Scientist: How does an antibody hold a surface that mixes exposed loop backbone, aromatic rings and charges of both signs? That is the problem at this site on a CdiI immunity protein domain-containing protein.

The target sequence is: MLKRRAAVKKRYGRFFDQVSEILFRNDPIGINFEDNTDEYEPEVETILPRLSECNSHEDVLLVVHEEFRKWFNGDAGPRTNYTRISQEIWDAWQRSELKSKTWQ

The starting antibody Fv is: VH: QVQLVQSGAEVVKPGASVKVSCKASGYIFGRATYHWVRQAPGQGLEWIGSIVLGKGNANYAQKFQGRATLTVDTSISTAYMELSRLRSDDTAVYYCTRWDFDPEVWMQVWGKGTTVTVSS VL: DIVMTQTPLSLSVTPGQPASISCKSSQSLEFSDGDTGVSWYLQKPGQSPQSLIYKLSNRFSGVPDRFSGSGSGTDFTLKISRVEAEDVGVYYCGQDYDSVKTFGSGTKVEIK

Computed backbone of the complex, before any changes:
């Protein structure tokens, strides 16, 4: 787990931290204690590799909700709880240098 | 290796409230939710509610909405369930169970239960 | 709240023989990604419940492989391939599909 997270952090650089901040600030599960800014890093780790498959905000919404469901089961809640989160991630992804790379 | 130690048996009068504690001890990992489940004598399991370890987001079964209150105190690794306006049919064993959100661990640990008897 | 209907209410089994317990939900428990939010629990006489199966068919650590879960949609089954004396107790199905969890009424398994 920690080895894979370190690899994803290295591959995605500051974008990892941007998405981590988006998830922490929005706190869809309620695990945020103000000081535990890395609390959603497991979800960031599994979301980021899937973003290259996304062609729209709606694709990101599906990916984000599916990954939260895998981590939290029914406590992830309905997909509509993730609309703002997925939009913020999509916007950050479109601005990132990572989106301009080849589709691999 | 995680253990849940629940508070001792309670005998209370109808109309009163009870607060049961559930302390997690031993080796504790990651992100979790505490669930409360009760079992009346000779009956099956009944889910009361859950609370996320964090800001304290809680969910309740419809039957307990407005009567049950779940809280956590992370500084002492303890979850609480308070049930108000007690009636004789609230007599039960109250279990806490901790469900981890780590798919590599994916563990559910149950406390030994706390007997609450509502008696006039 | 999602209703879980469990059958039979009790089951008497010869040691070494299979046992099968049915659970039916009031709505589909299938997530859009293919996972199913069904769990199974055992409460042995005089003990706290213990968790056996999560997400339809996954055994918790330490649960013997003679326990298997299956099903789809609203119909679910727990099978014990060869019942042993230590398997005596009350079995409950439950759902973790919704944020509000519910249990079946239980199935008492006894050795004949």

Colleague: Every structure and binding effect here is predicted, and none is measured. Numbering runs sequentially along each chain. I call binder residues heavy or light, and the rest belong to the target. Each design is built on the best so far, the incumbent, and compared with it.

Scientist: I need a binder at least as good as the starting one. Does heavy D102->G + light G37->Y clear that bar?

Colleague: Yes, it is predicted to match it, so the incumbent stays. Light Y37 reaches R69 and N73, where glycine has no lasting contact, while heavy 102 only brushes the target either way. Heavy R31 loses its packing against I31 and E39, which may offset the gain.

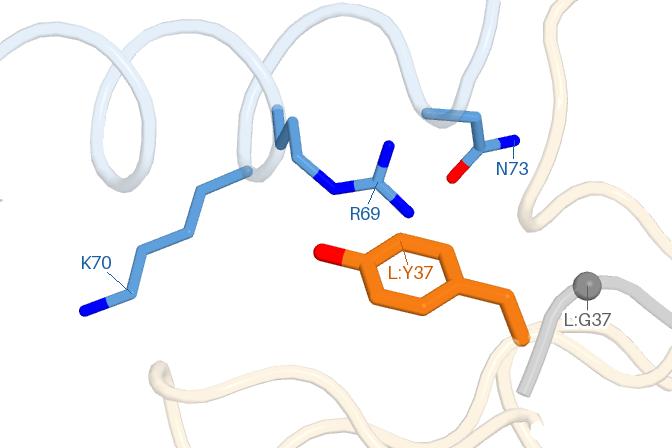
Light G37->Y beside R69, K70 and N73, with the old side chain gray, the new one orange and target residues blue. Only one of the repeated predictions is pictured each time, with dashes for its possible hydrogen bonds; the description keeps to bonds found in a majority of the models.

Scientist: Does heavy F101->D + light S32->N weaken binding?

Colleague: Yes, greatly, in the prediction. Heavy F101 normally rests against F72, while light S32 only grazes R79. The variant has no reliable bound structure, so I can only infer that a carboxylate suits this aromatic patch poorly.

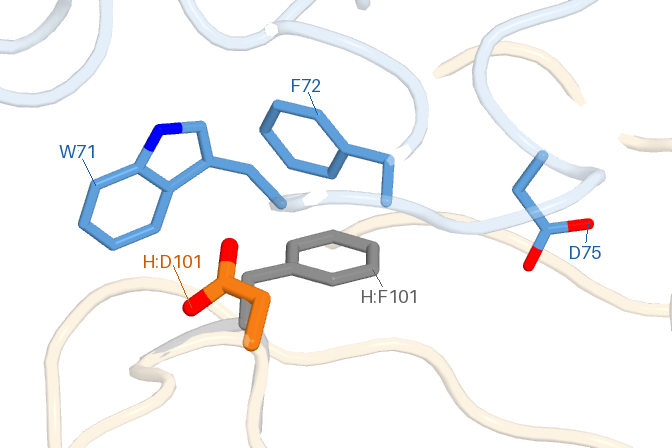
Heavy F101->D with target W71, F72 and D75.

Scientist: Is heavy V52->S + heavy K55->R enhancing, neutral or detrimental for affinity?

Colleague: Enhancing, as modelled, and both substitutions carry forward. Heavy V52 simply leans on I29, whereas serine hydrogen-bonds to the backbone of I29 and G30. Heavy R55 keeps the backbone bond to G30 but lacks lysine's salt bridge to D27 here. Heavy T33 and heavy H35 also gain bonds to D75. A small hydroxyl plausibly suits the exposed backbone, though neither substitution is tested alone.

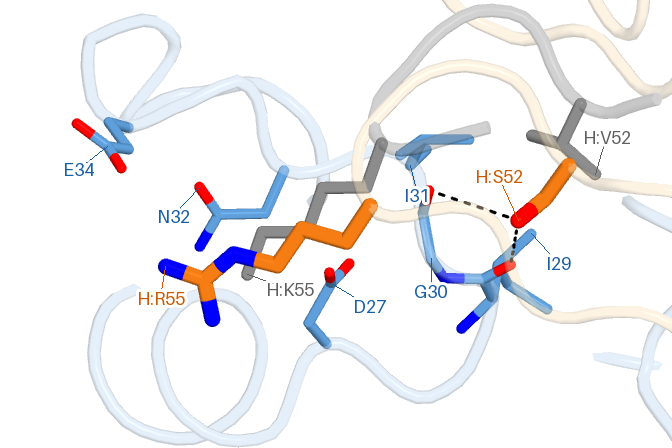
Heavy V52->S + heavy K55->R with target D27, I29, G30 and N32.

Scientist: Would heavy F101->L + light F31->M tighten or loosen the grip?

Colleague: Loosen it, by prediction. Heavy L101 keeps F72 but loses D75, and light M31 keeps R69 but loses N73. The bond from heavy H35 to D75 also goes. The aliphatic replacements may fill these spaces less well than rings.

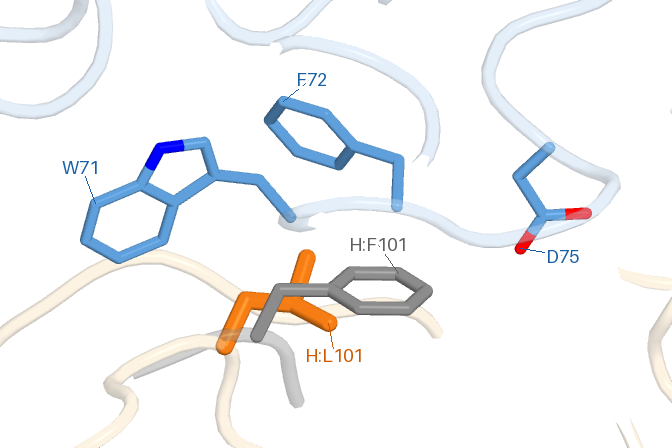
Heavy F101->L with target W71, F72 and D75.

Scientist: Is heavy G30->T + light F31->Y at least as good as the incumbent?

Colleague: Yes, it is predicted to surpass it, and it takes over. Where glycine hardly reaches the target, heavy T30 lies against F33 and hydrogen-bonds to E39. Light Y31 retains the packing against R69 and N73 and adds hydrogen bonds to both. Either new hydroxyl could contribute.

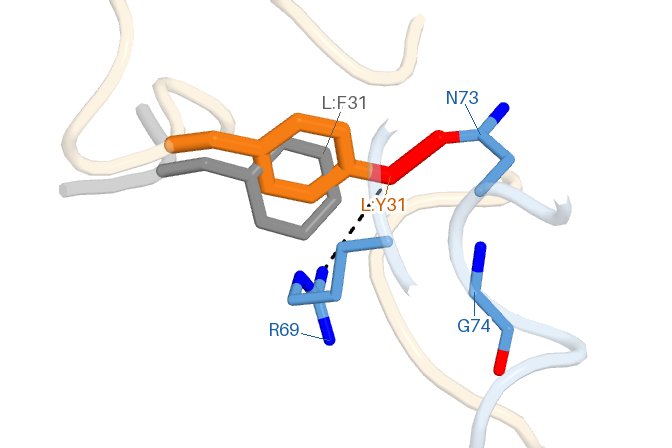
Light F31->Y with target R69, N73 and G74.

Scientist: Does heavy N57->E + light Y31->R weaken binding?

Colleague: Yes, it is expected to. Heavy E57 loses asparagine's bond to the P28 backbone. Light R31 gives up tyrosine's hydrogen bonds and puts a positive charge near R69, which probably repels it.

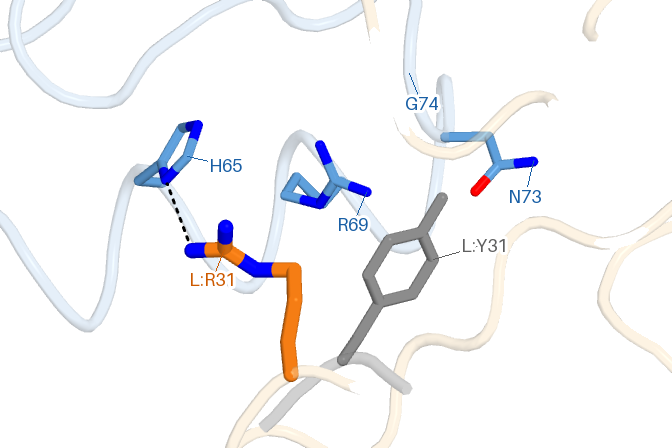
Light Y31->R with target H65, R69 and N73.

Scientist: How would you classify heavy R31->Y + heavy A32->V?

Colleague: Strongly detrimental to predicted affinity. Heavy R31 lies against I31, E39, P42 and F72, bonds to the E39 backbone and pairs with E43, while heavy A32 just brushes I31. The variant cannot be placed with confidence. Losing the salt bridge is a plausible cause, but valine's bulk could matter too.

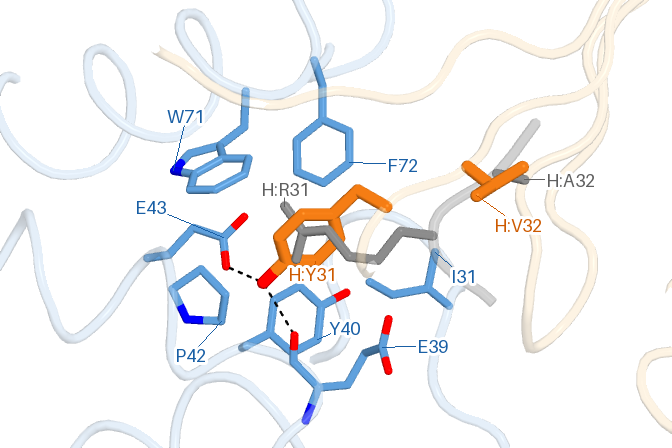
Heavy R31->Y + heavy A32->V with target I31, E39, P42, E43 and F72.

Scientist: Would light Y31->S + light D98->S tighten or loosen the hold?

Colleague: Likely neither, as computed, and the incumbent stays. Light S31 loses the ring's packing and the N73 bond but still bonds to R69. Light 98 remains at the fringe, near G74. A new bond from light D33 to the K70 backbone may compensate.

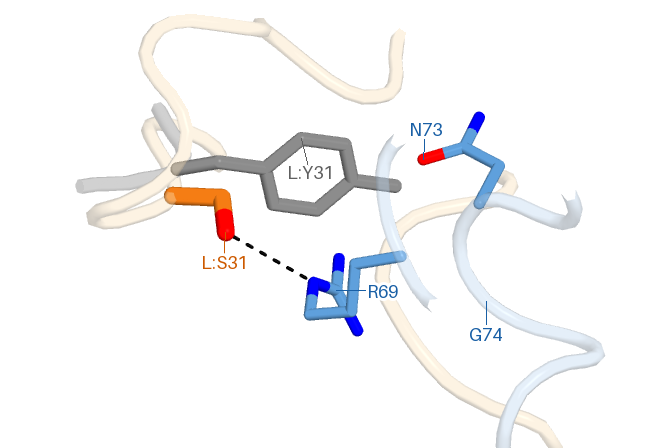
Light Y31->S with target R69, N73 and G74.

Scientist: Does heavy W106->L + light K55->E meet the incumbent's standard?

Colleague: No, its predicted binding falls short. Heavy W106 spans W71, F72 and N73, whereas leucine only skims N73. Light E55 loses lysine's bond to the K70 backbone, and light D96 lets go of N73. Both the smaller side chain and the lost hydrogen-bond donor may hurt.

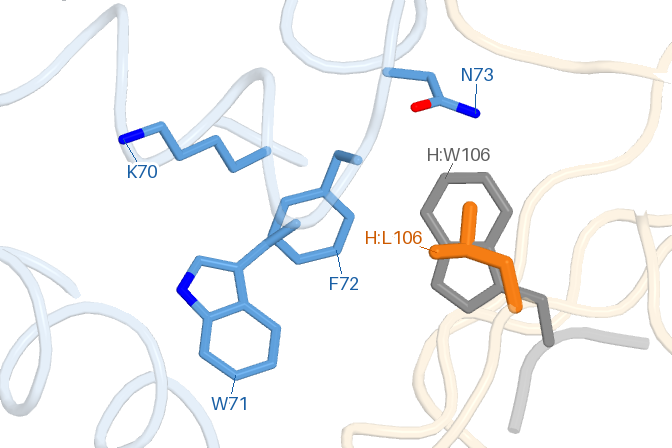
Heavy W106->L with target K70, W71, F72 and N73.

Scientist: Does heavy R55->K + heavy W106->E weaken binding?

Colleague: Yes, in the model it does. Heavy K55 keeps the G30 backbone bond but lacks the salt bridge that arginine makes to E34 in this incumbent. Heavy E106 hardly meets W71 or N73, suggesting that glutamate cannot replace tryptophan's broad face.

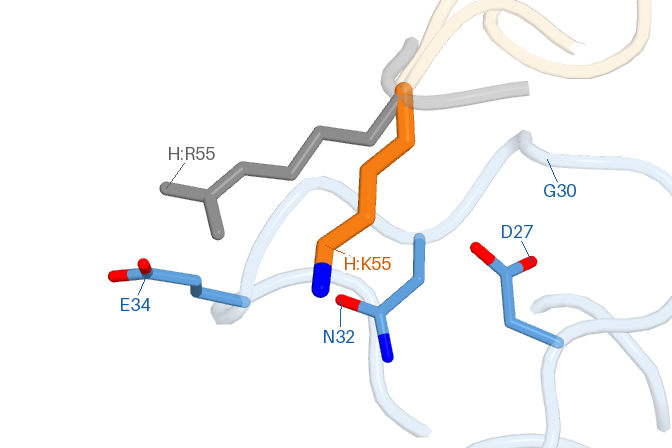
Heavy R55->K with target D27, G30, N32 and E34.

Scientist: Classify heavy L53->V + light D35->Y: enhancing, neutral or detrimental?

Colleague: Enhancing, by prediction, and this becomes the incumbent. Heavy V53 rests on F33 as leucine does. Light Y35 packs against N73 and hydrogen-bonds to it, where aspartate has no stable contact. That reach may help, although light K101 loses its salt bridge to D75 and the credit cannot be divided.

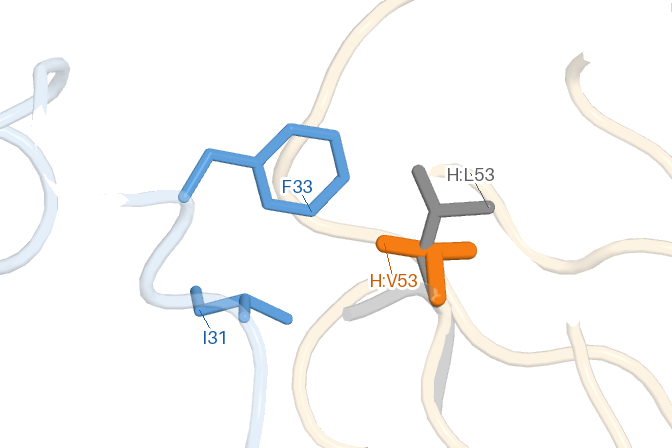
Heavy L53->V with target I31 and F33.

Scientist: Would light Y31->G + light Y35->N tighten or loosen the grip?

Colleague: Probably neither, as modelled, so the incumbent stands. Light 31 loses R69 and light 35 loses N73. Meanwhile light S32, light D33 and light K55 settle against E66, R69 and N73 respectively, so other residues seem able to cover for the rings.

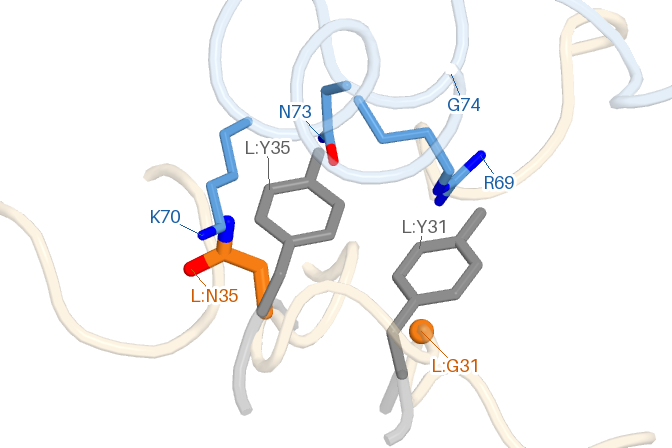
Light Y31->G + light Y35->N with target R69, K70 and N73.

Scientist: Does heavy G54->R + light D96->E clear the incumbent's bar?

Colleague: No, it is predicted to fall far short. Heavy R54 keeps glycine's backbone bond to G30 and adds contacts with N32 and F33, while light E96 adds a bond to N73. Heavy W106 loses F72, but the contacts do not explain so large a drop.

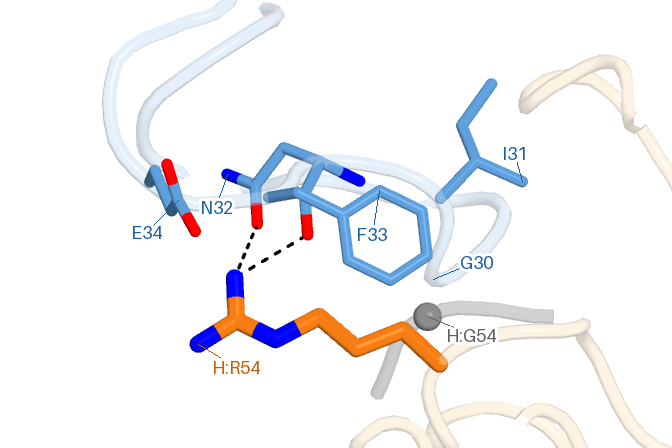
Heavy G54->R with target G30, N32 and F33.

Scientist: Does heavy F101->K + light S32->G weaken binding?

Colleague: Yes, computed binding is much weaker. Heavy K101 still meets F72 and even forms a salt bridge with D75, and light G32 loses only a glancing touch on E66. Heavy G54, however, loses its bond to G30. Burying a charge in phenylalanine's place may cost more than the salt bridge repays.

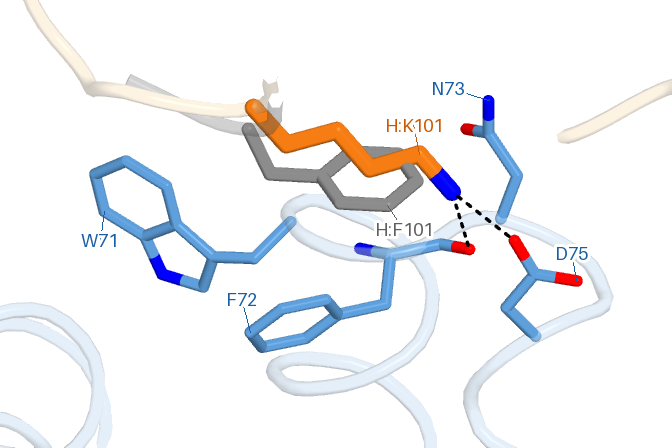
Heavy F101->K with target W71, F72 and D75.

Scientist: Is heavy W106->Q + light Y35->N enhancing, neutral or detrimental?

Colleague: Detrimental to modelled affinity. Heavy Q106 retains only a faint touch on W71, and light N35 loses N73. Since light N35 is tolerated alongside light G31, the missing tryptophan is the likelier cause.

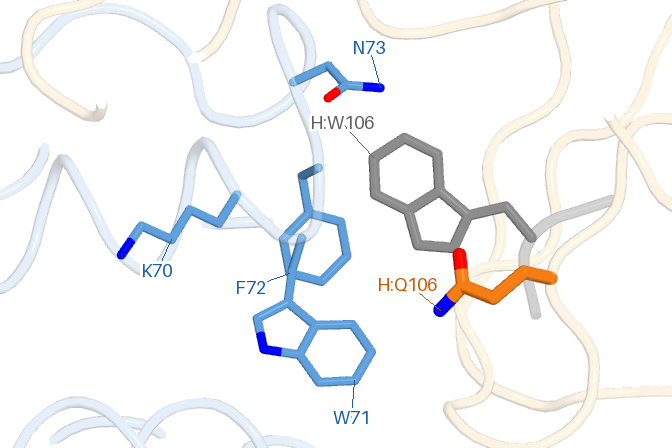
Heavy W106->Q with target W71, F72 and N73.

Scientist: Would heavy E104->Q + light D96->N tighten or loosen the hold?

Colleague: Loosen it, the prediction says. Heavy 104 stays marginal near M1, light N96 keeps aspartate's contacts with N73 and G74, and light K101 regains its D75 salt bridge. These contacts leave the loss unexplained.

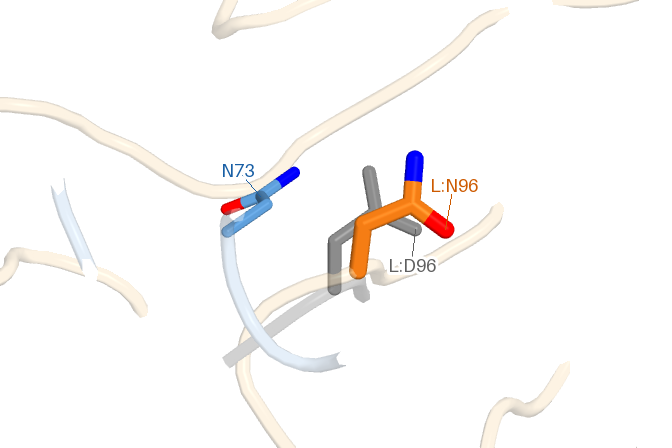
Light D96->N with target N73.

Scientist: Does heavy T33->N + light Y35->F at least match the incumbent?

Colleague: No, its expected binding falls far below. Heavy N33 still bonds to D75 but loses threonine's packing there. Light F35, lacking the hydroxyl, leaves N73 for R69 and K70. Another design tolerates losing that N73 bond, so I suspect heavy 33, without proof.

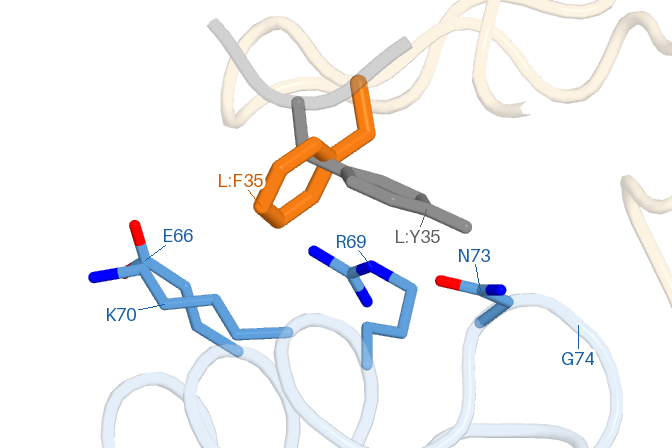
Light Y35->F with target R69, K70 and N73.

Scientist: Does heavy S52->K + light S99->H weaken binding?

Colleague: Yes, severely, by prediction. Heavy K52 loses serine's bonds to the I29 and G30 backbone, and heavy W106 comes away from W71 and F72. Light H99 gains contacts with G74, G77 and P78, where serine hardly engages. Lysine may be too long to sit against the target loop.

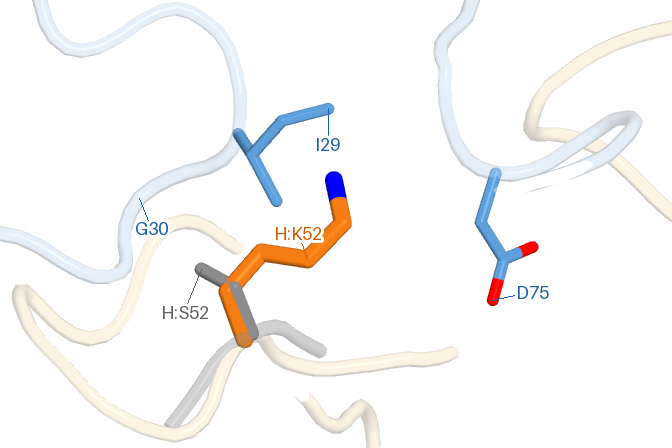
Heavy S52->K with target I29, G30 and D75.

Scientist: Which design is best overall?

Colleague: The one carrying heavy G30->T + heavy V52->S + heavy L53->V + heavy K55->R + light F31->Y + light D35->Y. It is predicted to bind far better than the start, with a confidently modelled interface.

Its sequence is: VH: QVQLVQSGAEVVKPGASVKVSCKASGYIFTRATYHWVRQAPGQGLEWIGSISVGRGNANYAQKFQGRATLTVDTSISTAYMELSRLRSDDTAVYYCTRWDFDPEVWMQVWGKGTTVTVSS VL: DIVMTQTPLSLSVTPGQPASISCKSSQSLEYSDGYTGVSWYLQKPGQSPQSLIYKLSNRFSGVPDRFSGSGSGTDFTLKISRVEAEDVGVYYCGQDYDSVKTFGSGTKVEIK

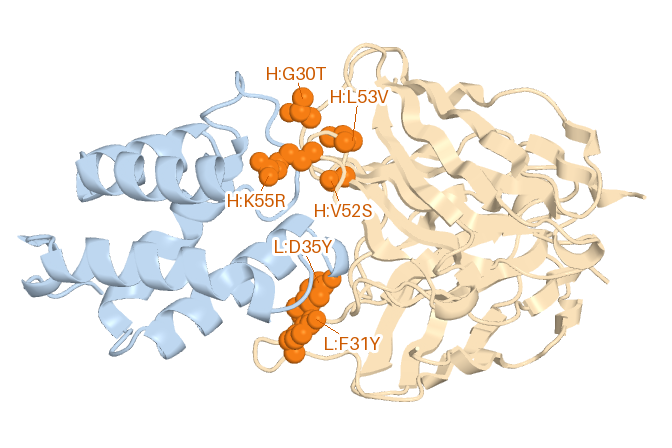
The whole final complex, with the target pale blue, the binder pale orange and side chains that differ from the start as orange spheres.

Scientist: What does this target want from a binder?

Colleague: The substitutions come in pairs, so single positions are inferences. The predictions favor arginine at heavy 31 beside E43, and aromatic rings at heavy 101 and heavy 106 over the W71 and F72 patch. They favor small hydroxyl side chains at the polar points: heavy T30 at E39, heavy T33 at D75 and heavy S52 at the I29 and G30 backbone. Heavy G54 and heavy R55 also bond to that backbone, with heavy V53 against F33.

The light chain covers R69 through G74, with aspartate preferred at light 96. Tyrosines at light 31 and light 35 feature in improved designs but can be replaced. The predictions argue against charge at heavy 101, smaller residues at heavy 106, long side chains at heavy 52 or heavy 54, and a positive charge facing R69. Extra contacts alone do not assure better predicted binding.